Target, a VRR-NUC domain-containing protein from Bacteroidales: MKRDEDHIQETCVRWYRLVHRDKMITSFPAGYVFGGDATKRAILGKRMKDMGYMKGVPDLFIPHANRFYHGMFIEMKTPKGRLSPEQKESIRRLESENYKCTVCRSLDEFMKAVNEYMDAI

Starting design, an 85-residue minibinder: SKEITRIVKGGVKSVKDIVGGGIDVSAEVAQFLKKVKAARGNIEDNQEAFVDLVAAIAENHDVSEKNRKKLLAAIAKFVKDMLKQ

Co-folded model of the target and the binder:
């Protein structure tokens, strides 16, 4: 059930917006469950790809450079969640372009990672 | 558990002390306590409920920047205390 990751992510974004009121954060809704029958799902899936959707992109992006990185991507996971091969590859590519990538499994991890990142601006 | 109850009560006292008697947060606290009851001891649900409490206070009331910073520090403390459970 995807509710636990979505739940954690919602809380993290809410905290971020309280603390960093003048900073941006955006999400990439990976894993969205398409409604309807199989034909409608196939049409929507193709449209998402045609619009630039890429499997494996981390869940959240903070588009603010600090002293070391061009921006921060955050993958939200449940405590037992694993990175897919596509997620691992996307992270590798983003890191090679000097973005900070981190995996967060709780509000506490998210707060620590974001605070550390923002302290280096 | 009784440690969770203590942390919850401490969180409520904290937000009330920070905003002071001139700001009535009883409605926000009531909603928080409803969520805590529904959480049935779940750590993450309690943490979320407290973030929601602070967000609601900041949204519904004219909170000074000084007190806003104290409320955000209260989130960090609440989150940390819940993790020890």
């Amino acid at each position: 059930m995807k509710r636990d990751e979505d739940h954690i992510q919602e809380t993290c974004v809410r905290w971020y917006r309280l603390v960093h009121r003048d900073k941006m954060i955006t999400s990439f809704p990976a894993g969205y469950v398409f409604g309807g029958d199989a034909t409608k799902r196939a049409i929507l899936g193709k449209r998402m790809k045609d619009m630039g959707y890429m499997k494996g992109v981390p869940d959240l992006f903070i588009p603010h450079a600090n002293r070391f990185y061009h921006g921060m991507f955050i993958e939200m996971k449940t405590p037992k969640g694993r990175l897919s091969p596509e997620q691992k590859e996307s992270i590798r590519r983003l890191e090679s372009e000097n973005y900070k990538c981190t995996v967060c499994r709780s509000l506490d991890e998210f707060m620590k990672a974001v605070n550390e990142y923002m302290d280096a601006i | 558990s009784k440690e969770i109850t203590r942390i919850v009560k401490g969180g409520v006292k904290s937000v009330k002390d920070i905003v002071g008697g001139g700001i009535d947060v009883s409605a926000e606290v009531a909603q928080f306590l409803k969520k805590v009851k529904a959480a049935r001891g779940n750590i993450e649900d309690n943490q979320e409920a407290f973030v929601d409490l602070v967000a609601a206070i900041a949204e519904n009331h004219d909170v000074s920047e000084k007190n806003r910073k104290k409320l955000l520090a209260a989130i960090a403390k609440f989150v940390k205390d819940m993790l020890k459970q």

The site on the target was mostly helical. One stretch supplied His7, Ile8, Thr11, Arg14, Trp15, Leu18 and Val19, another supplied Leu107, Asp108 and Met111, and Arg21 and Arg105 sat in loops. The binder faced it with Glu48, Val51, Asp52 and Ala55 on helix 3, and Glu65, Arg68, Leu72, Ile75, Val79 and Leu83 on helix 4.

Nothing here was measured; every structure and outcome was predicted. Each variant was one swap made on the working design, meaning the best so far, and was compared with it.

For R68A, predicted affinity was sharply down. Arg68, on binder helix 4, had hydrogen-bonded to the backbone of the target's Leu18 and rested against its Arg21, despite their shared positive charge. Alanine lacks both the reach and a side-chain donor, which may be why no reliable bound arrangement emerged. The starting sequence remained the working design.

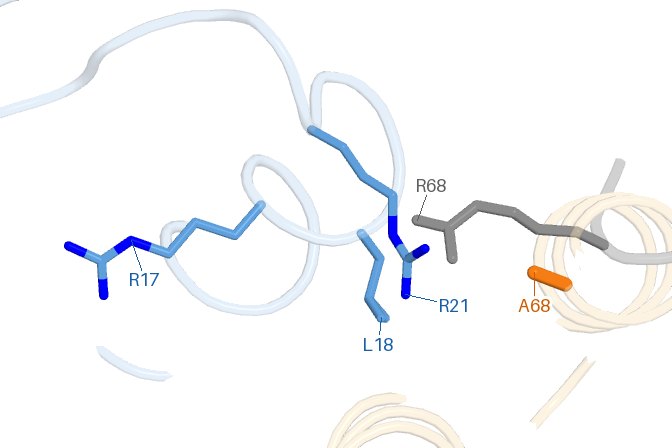
R68A near target Arg17, Leu18 and Arg21, with the old side chain in gray, the new one in orange and target residues in blue. In every panel, a dashed line is a polar contact in that particular model; a bond that most other predictions lack is treated as absent in the text.

Under R68Q, the modelled affinity moved far downward. Glutamine can donate hydrogen bonds and removes the like charge beside the target's Arg21, yet the binder could not be placed with any certainty. Polarity alone was apparently insufficient, and reaching the target's Leu18 backbone may have required arginine's length.

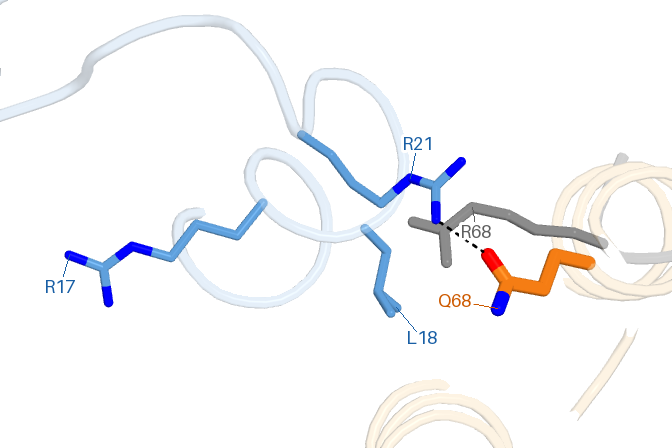
R68Q with target Arg17, Leu18 and Arg21.

D45L came out as probably indistinguishable from the working design in predicted binding. Asp45, on binder helix 3, had no persistent contact with the target, and leucine only grazed the target's His7. A hydrophobic side chain generally pays off by being buried, and this one seemed too peripheral for that. Asp45 stayed.

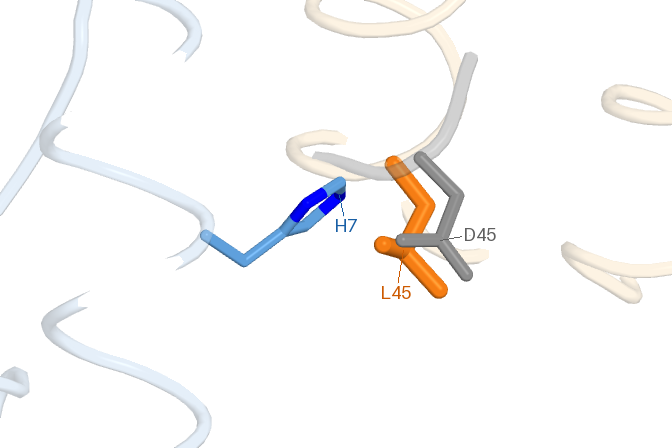
D45L with target His7.

Introduced into the binder, A58L gave an improved predicted affinity. Both alanine and leucine at this helix 3 position made only glancing contact with the target's Leu18, so the contacts did not explain the gain. Leu58 was carried into the working design.

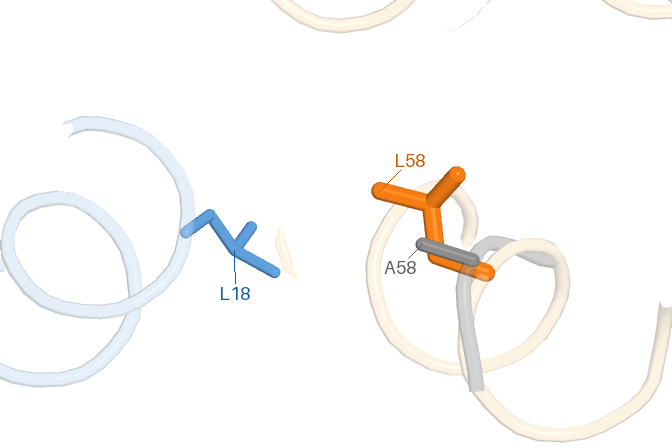
A58L with target Leu18.

Swapping in L72F brought a decline in computed binding. Leu72, on binder helix 4, had nestled against the target's Leu18 and Val19, a natural match of aliphatic side chains. Phenylalanine kept only Val19, and the binder shifted. Its Gln47 picked up target Leu107 and its Phe50 picked up Leu107 and Met111, while its Glu48, Ala55 and Ile75 lost target Thr11, Arg14 and Trp15, respectively. The rigid ring probably fitted poorly where leucine had been, and the swap was dropped.

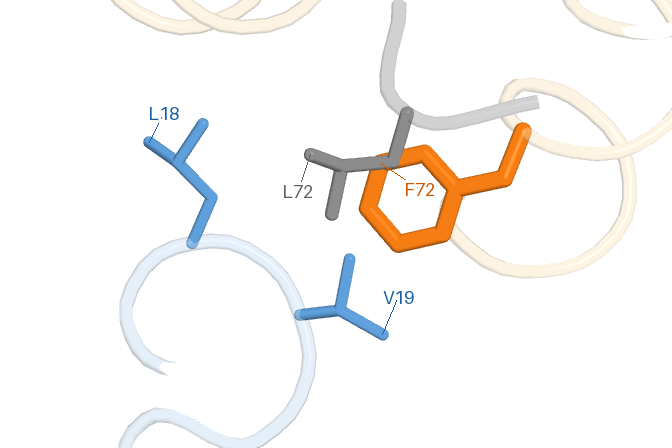
L72F with target Leu18 and Val19.

With E48H in the binder, the complex was predicted to be about as stable as before. In the working design, Glu48 on helix 3 leaned on the target's Thr11. Histidine kept that contact and also reached target His7, Ile8 and Leu107. Touching more of the target brought no evident benefit, so the swap was not kept.

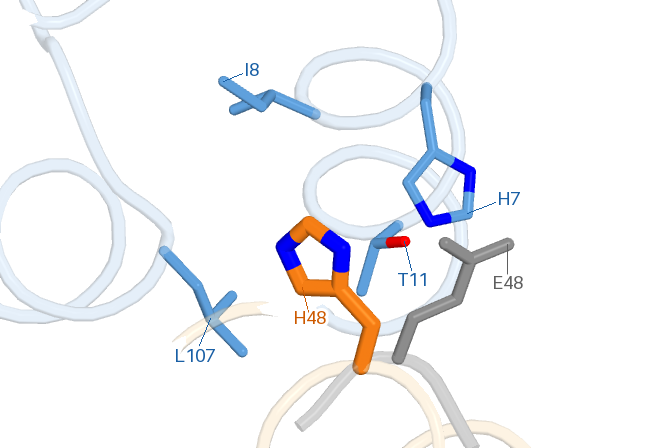
E48H with target His7, Ile8, Thr11 and Leu107.

For L72D, the affinity prediction pointed down. Aspartate held on to the target's Val19 but lost Leu18. Elsewhere, binder Val51 gained contact with target Trp15, and binder Val79 lost target Leu107. Putting a carboxylate against a greasy patch was probably costly, since the charge has to shed water. Both replacements for Leu72 had given up Leu18, suggesting that leucine suited this spot in shape as well as hydrophobicity, and it stayed.

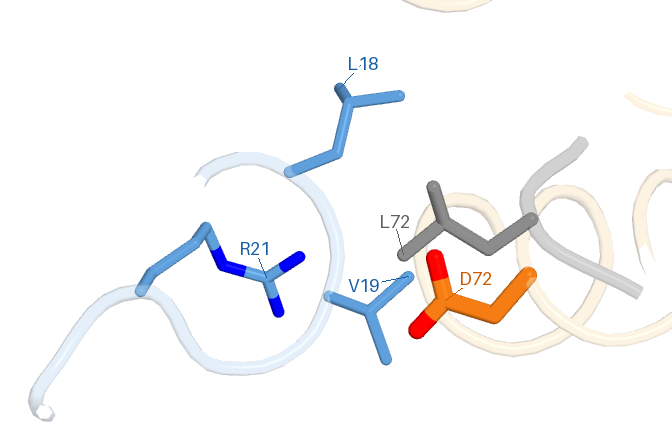
L72D with target Leu18, Val19 and Arg21.

Under R68W, expected affinity fell steeply. Where arginine had engaged the target's Leu18 backbone and Arg21, tryptophan yielded no trustworthy model of the complex. It is large and has a hydrogen-bond donor, but that donor is fixed in a bulky ring, presumably a poor substitute for one at the end of a flexible chain.

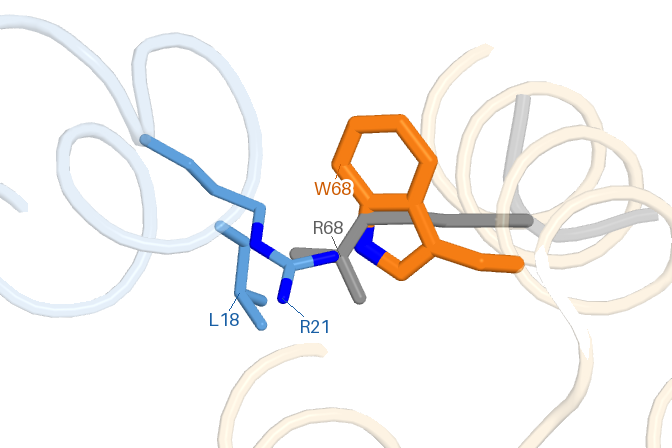
R68W with target Leu18 and Arg21.

A55M was flagged in the predictions as probably much looser than the working design. Ala55, on binder helix 3, had fitted against the target's Arg14 and Leu18, and with methionine the binder had no convincing placement. An alanine that already touches the target often marks a close approach, so the longer side chain likely ran out of room. Ala55 was retained.

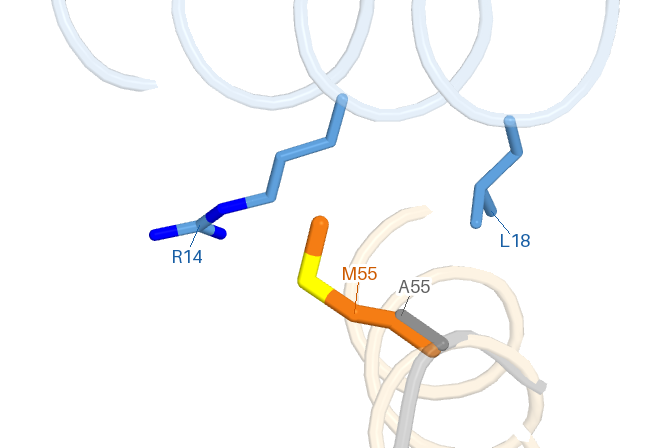
A55M with target Arg14 and Leu18.

Once introduced, L83S improved the modelled affinity. Leu83, near the end of binder helix 4, had lain against the target's Asp108, and serine did the same. A small polar group was plausibly a better neighbour for that carboxylate than a hydrophobic one, although no hydrogen bond appeared. The gain came even though binder Ile75 lost contact with target Trp15. Ser83 joined Leu58 in the working design.

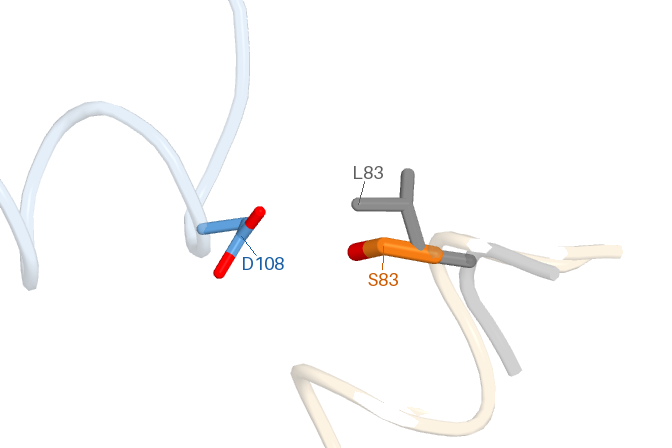
L83S with target Asp108.

Putting in S83R produced a drop in predicted binding. Arginine preserved the contact with the target's Asp108 and added a salt bridge to it, so the contacts alone did not account for the result. Perhaps the ion pair failed to repay the cost of desolvating and ordering a long side chain. Ser83 stayed.

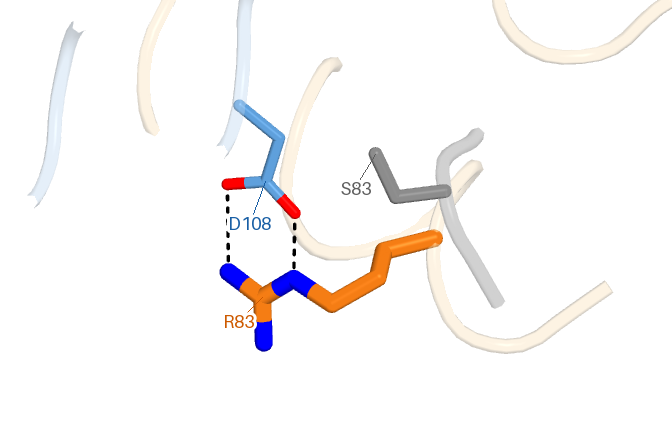
S83R with target Asp108.

When the binder acquired V79P, the complex was expected to be less stable. Val79, on helix 4, had sat against the target's Leu107, Asp108 and Met111, whereas proline made no lasting contact. Proline also lacks a backbone amide hydrogen and may have distorted the helix. Binder Gln47 gained a hydrogen bond to target Asp108 and binder Ile75 returned to target Trp15, but these apparently did not compensate, and the swap was set aside.

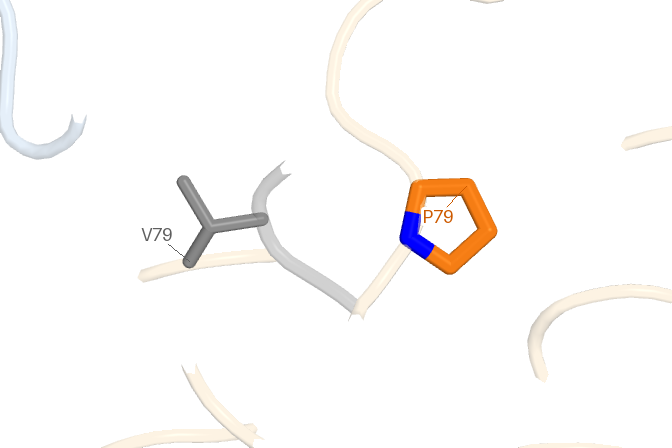
V79P with the old binder laid onto the new pose and no target residue near enough to draw.

For R68F, computed affinity was heavily down. Phenylalanine's side chain cannot make arginine's hydrogen bond to the target's Leu18 backbone. In principle its ring could stack with the target's Arg21, but no dependable binding mode was found. Small, polar and aromatic replacements had all fared badly, pointing to a need for arginine's combination of reach and donor geometry.

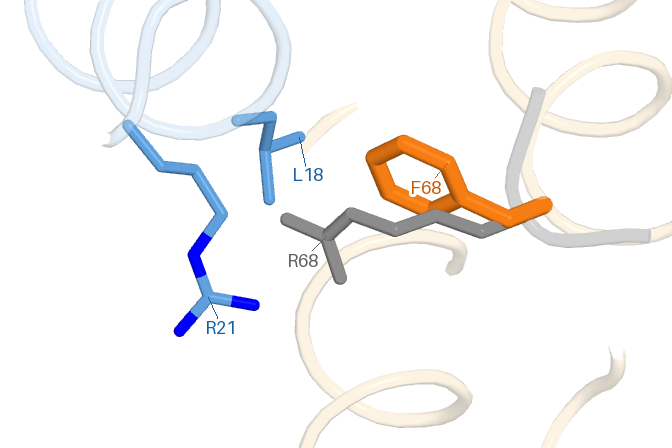
R68F with target Leu18 and Arg21.

Under E65Y, predicted affinity moved downward. Glu65, on binder helix 4, had formed a salt bridge with the target's Arg21, while tyrosine found no steady partner. Binder Ile75 again regained target Trp15 without rescuing the variant. The glutamate, which was kept, may also have eased the repulsion between binder Arg68 and target Arg21.

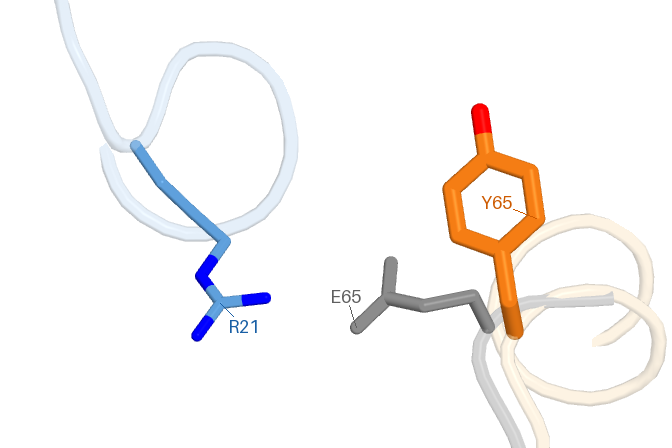
E65Y with target Arg21.

V79Y was predicted to bind far more loosely than the working design. Valine's fit against the target's Leu107, Asp108 and Met111 gave way to a complex too uncertain to interpret. Tyrosine was probably too big for the space. Together with the proline result, that suggested a need for a compact hydrophobic residue on a regular helix.

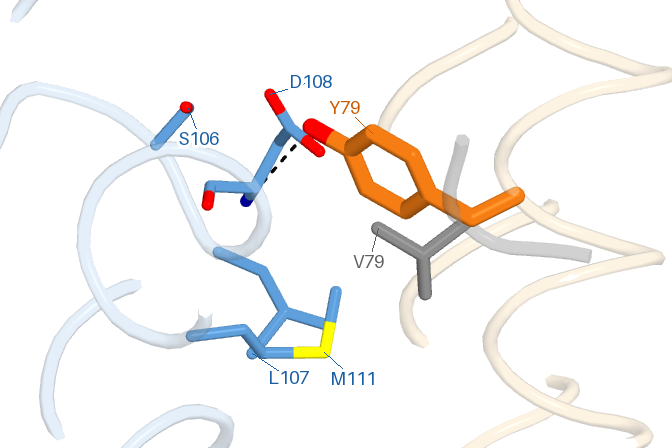
V79Y with target Ser106, Leu107, Asp108 and Met111.

Introduced into the binder, V51E left the computed affinity severely compromised. Val51, on helix 3, had been tucked against the target's Thr11 and Arg14, and the glutamate variant had no well-defined bound position. An acid near arginine can look attractive, but here it likely forced a longer, charged group into a tightly packed spot. Val51 stayed.

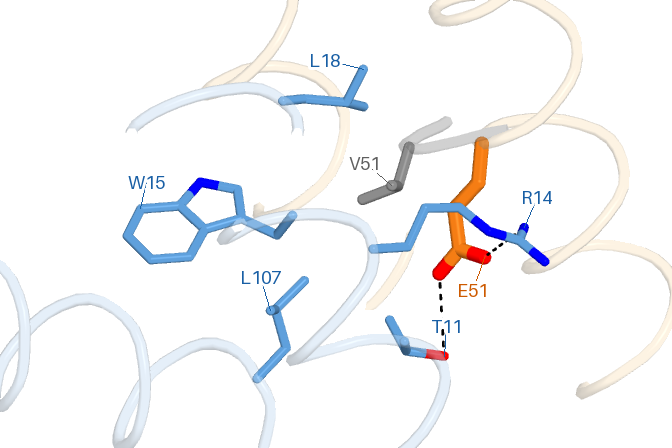
V51E with target Thr11, Arg14, Trp15, Leu18 and Leu107.

Swapping in E48A brought an improvement in predicted binding. Alanine maintained the contact with the target's Thr11, and binder Asp45 gained a hydrogen bond to target His7. Glu48 had been near the target's Glu10 in the starting design, so losing the charge may have helped, but histidine had removed it too without benefit. More likely, the small, helix-friendly alanine let this part of helix 3 settle better. Ala48 entered the working design.

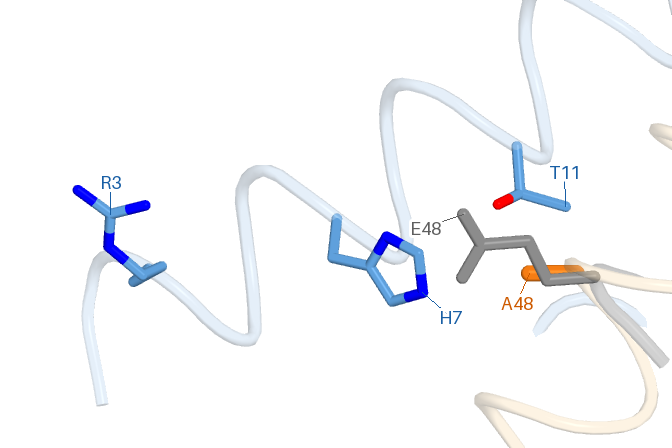
E48A with target Arg3, His7 and Thr11.

With S83D in the binder, the modelled complex was less stable. Aspartate still touched the target's Asp108 but put two negative charges side by side, making repulsion the likely cause. Serine was kept, having outranked hydrophobic, basic and acidic residues at this position.

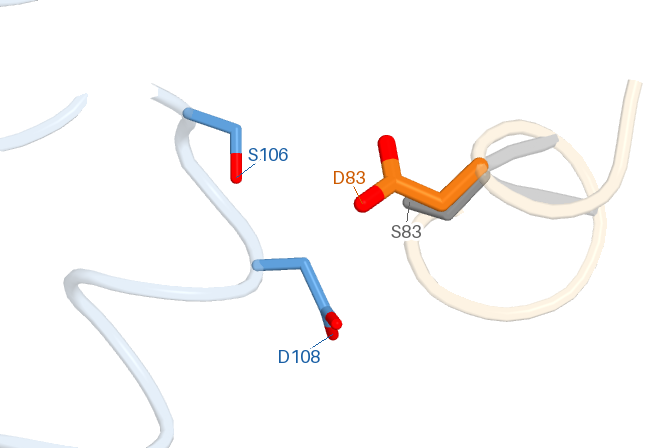
S83D with target Ser106 and Asp108.

For D52N, predicted affinity was essentially flat. Asp52, on binder helix 3, had made a salt bridge with the target's Arg14. Asparagine instead hydrogen-bonded to that arginine and lay against it, suggesting that a neutral polar partner could serve about as well. The working design kept Asp52.

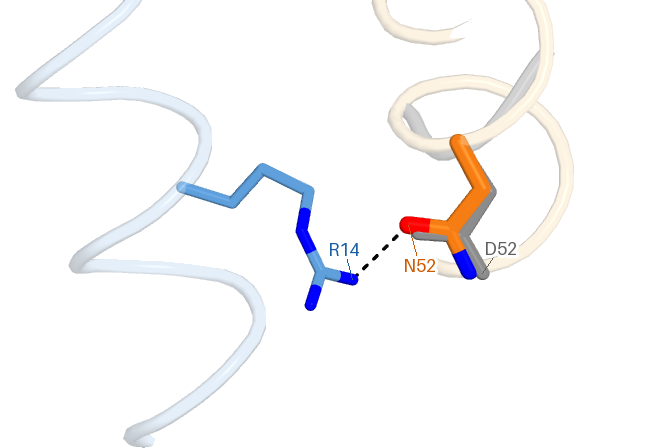
D52N with target Arg14.

The best design overall was E48A+A58L+L83S, which ranked far above the start and had a confidently predicted interface.

Its sequence: SKEITRIVKGGVKSVKDIVGGGIDVSAEVAQFLKKVKAARGNIEDNQAAFVDLVAAILENHDVSEKNRKKLLAAIAKFVKDMSKQ

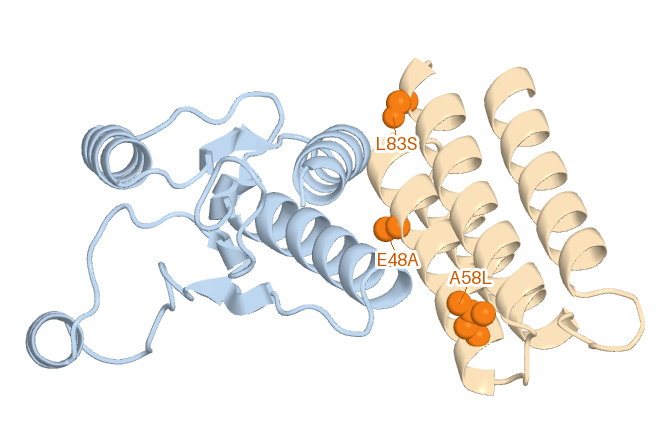
The whole final complex, with the target in pale blue, the binder in pale orange and the side chains changed by E48A+A58L+L83S as orange spheres.

For this target, the predictions favored a closely fitted set of modest hydrophobic side chains on the binder: Val51 against target Thr11 and Arg14, Ala55 against Leu18, Leu72 across Leu18 and Val19, and Val79 against Leu107, Asp108 and Met111. Among polar contacts, they strongly favored binder Arg68 reaching the target's Leu18 backbone, with binder Glu65 pairing with target Arg21. Either aspartate or asparagine at binder position 52 suited the target's Arg14.

Around those positions, the predictions preferred alanine at binder position 48, with Asp45 reaching target His7, and a small, neutral, polar serine at 83 beside target Asp108. They also preferred leucine at 58, for no clear structural reason. The binder changes they argued against were replacing Arg68 or Glu65, adding bulk at 55, 72 or 79, placing an acid at 51 or 72, putting proline at 79, and using either charge at 83.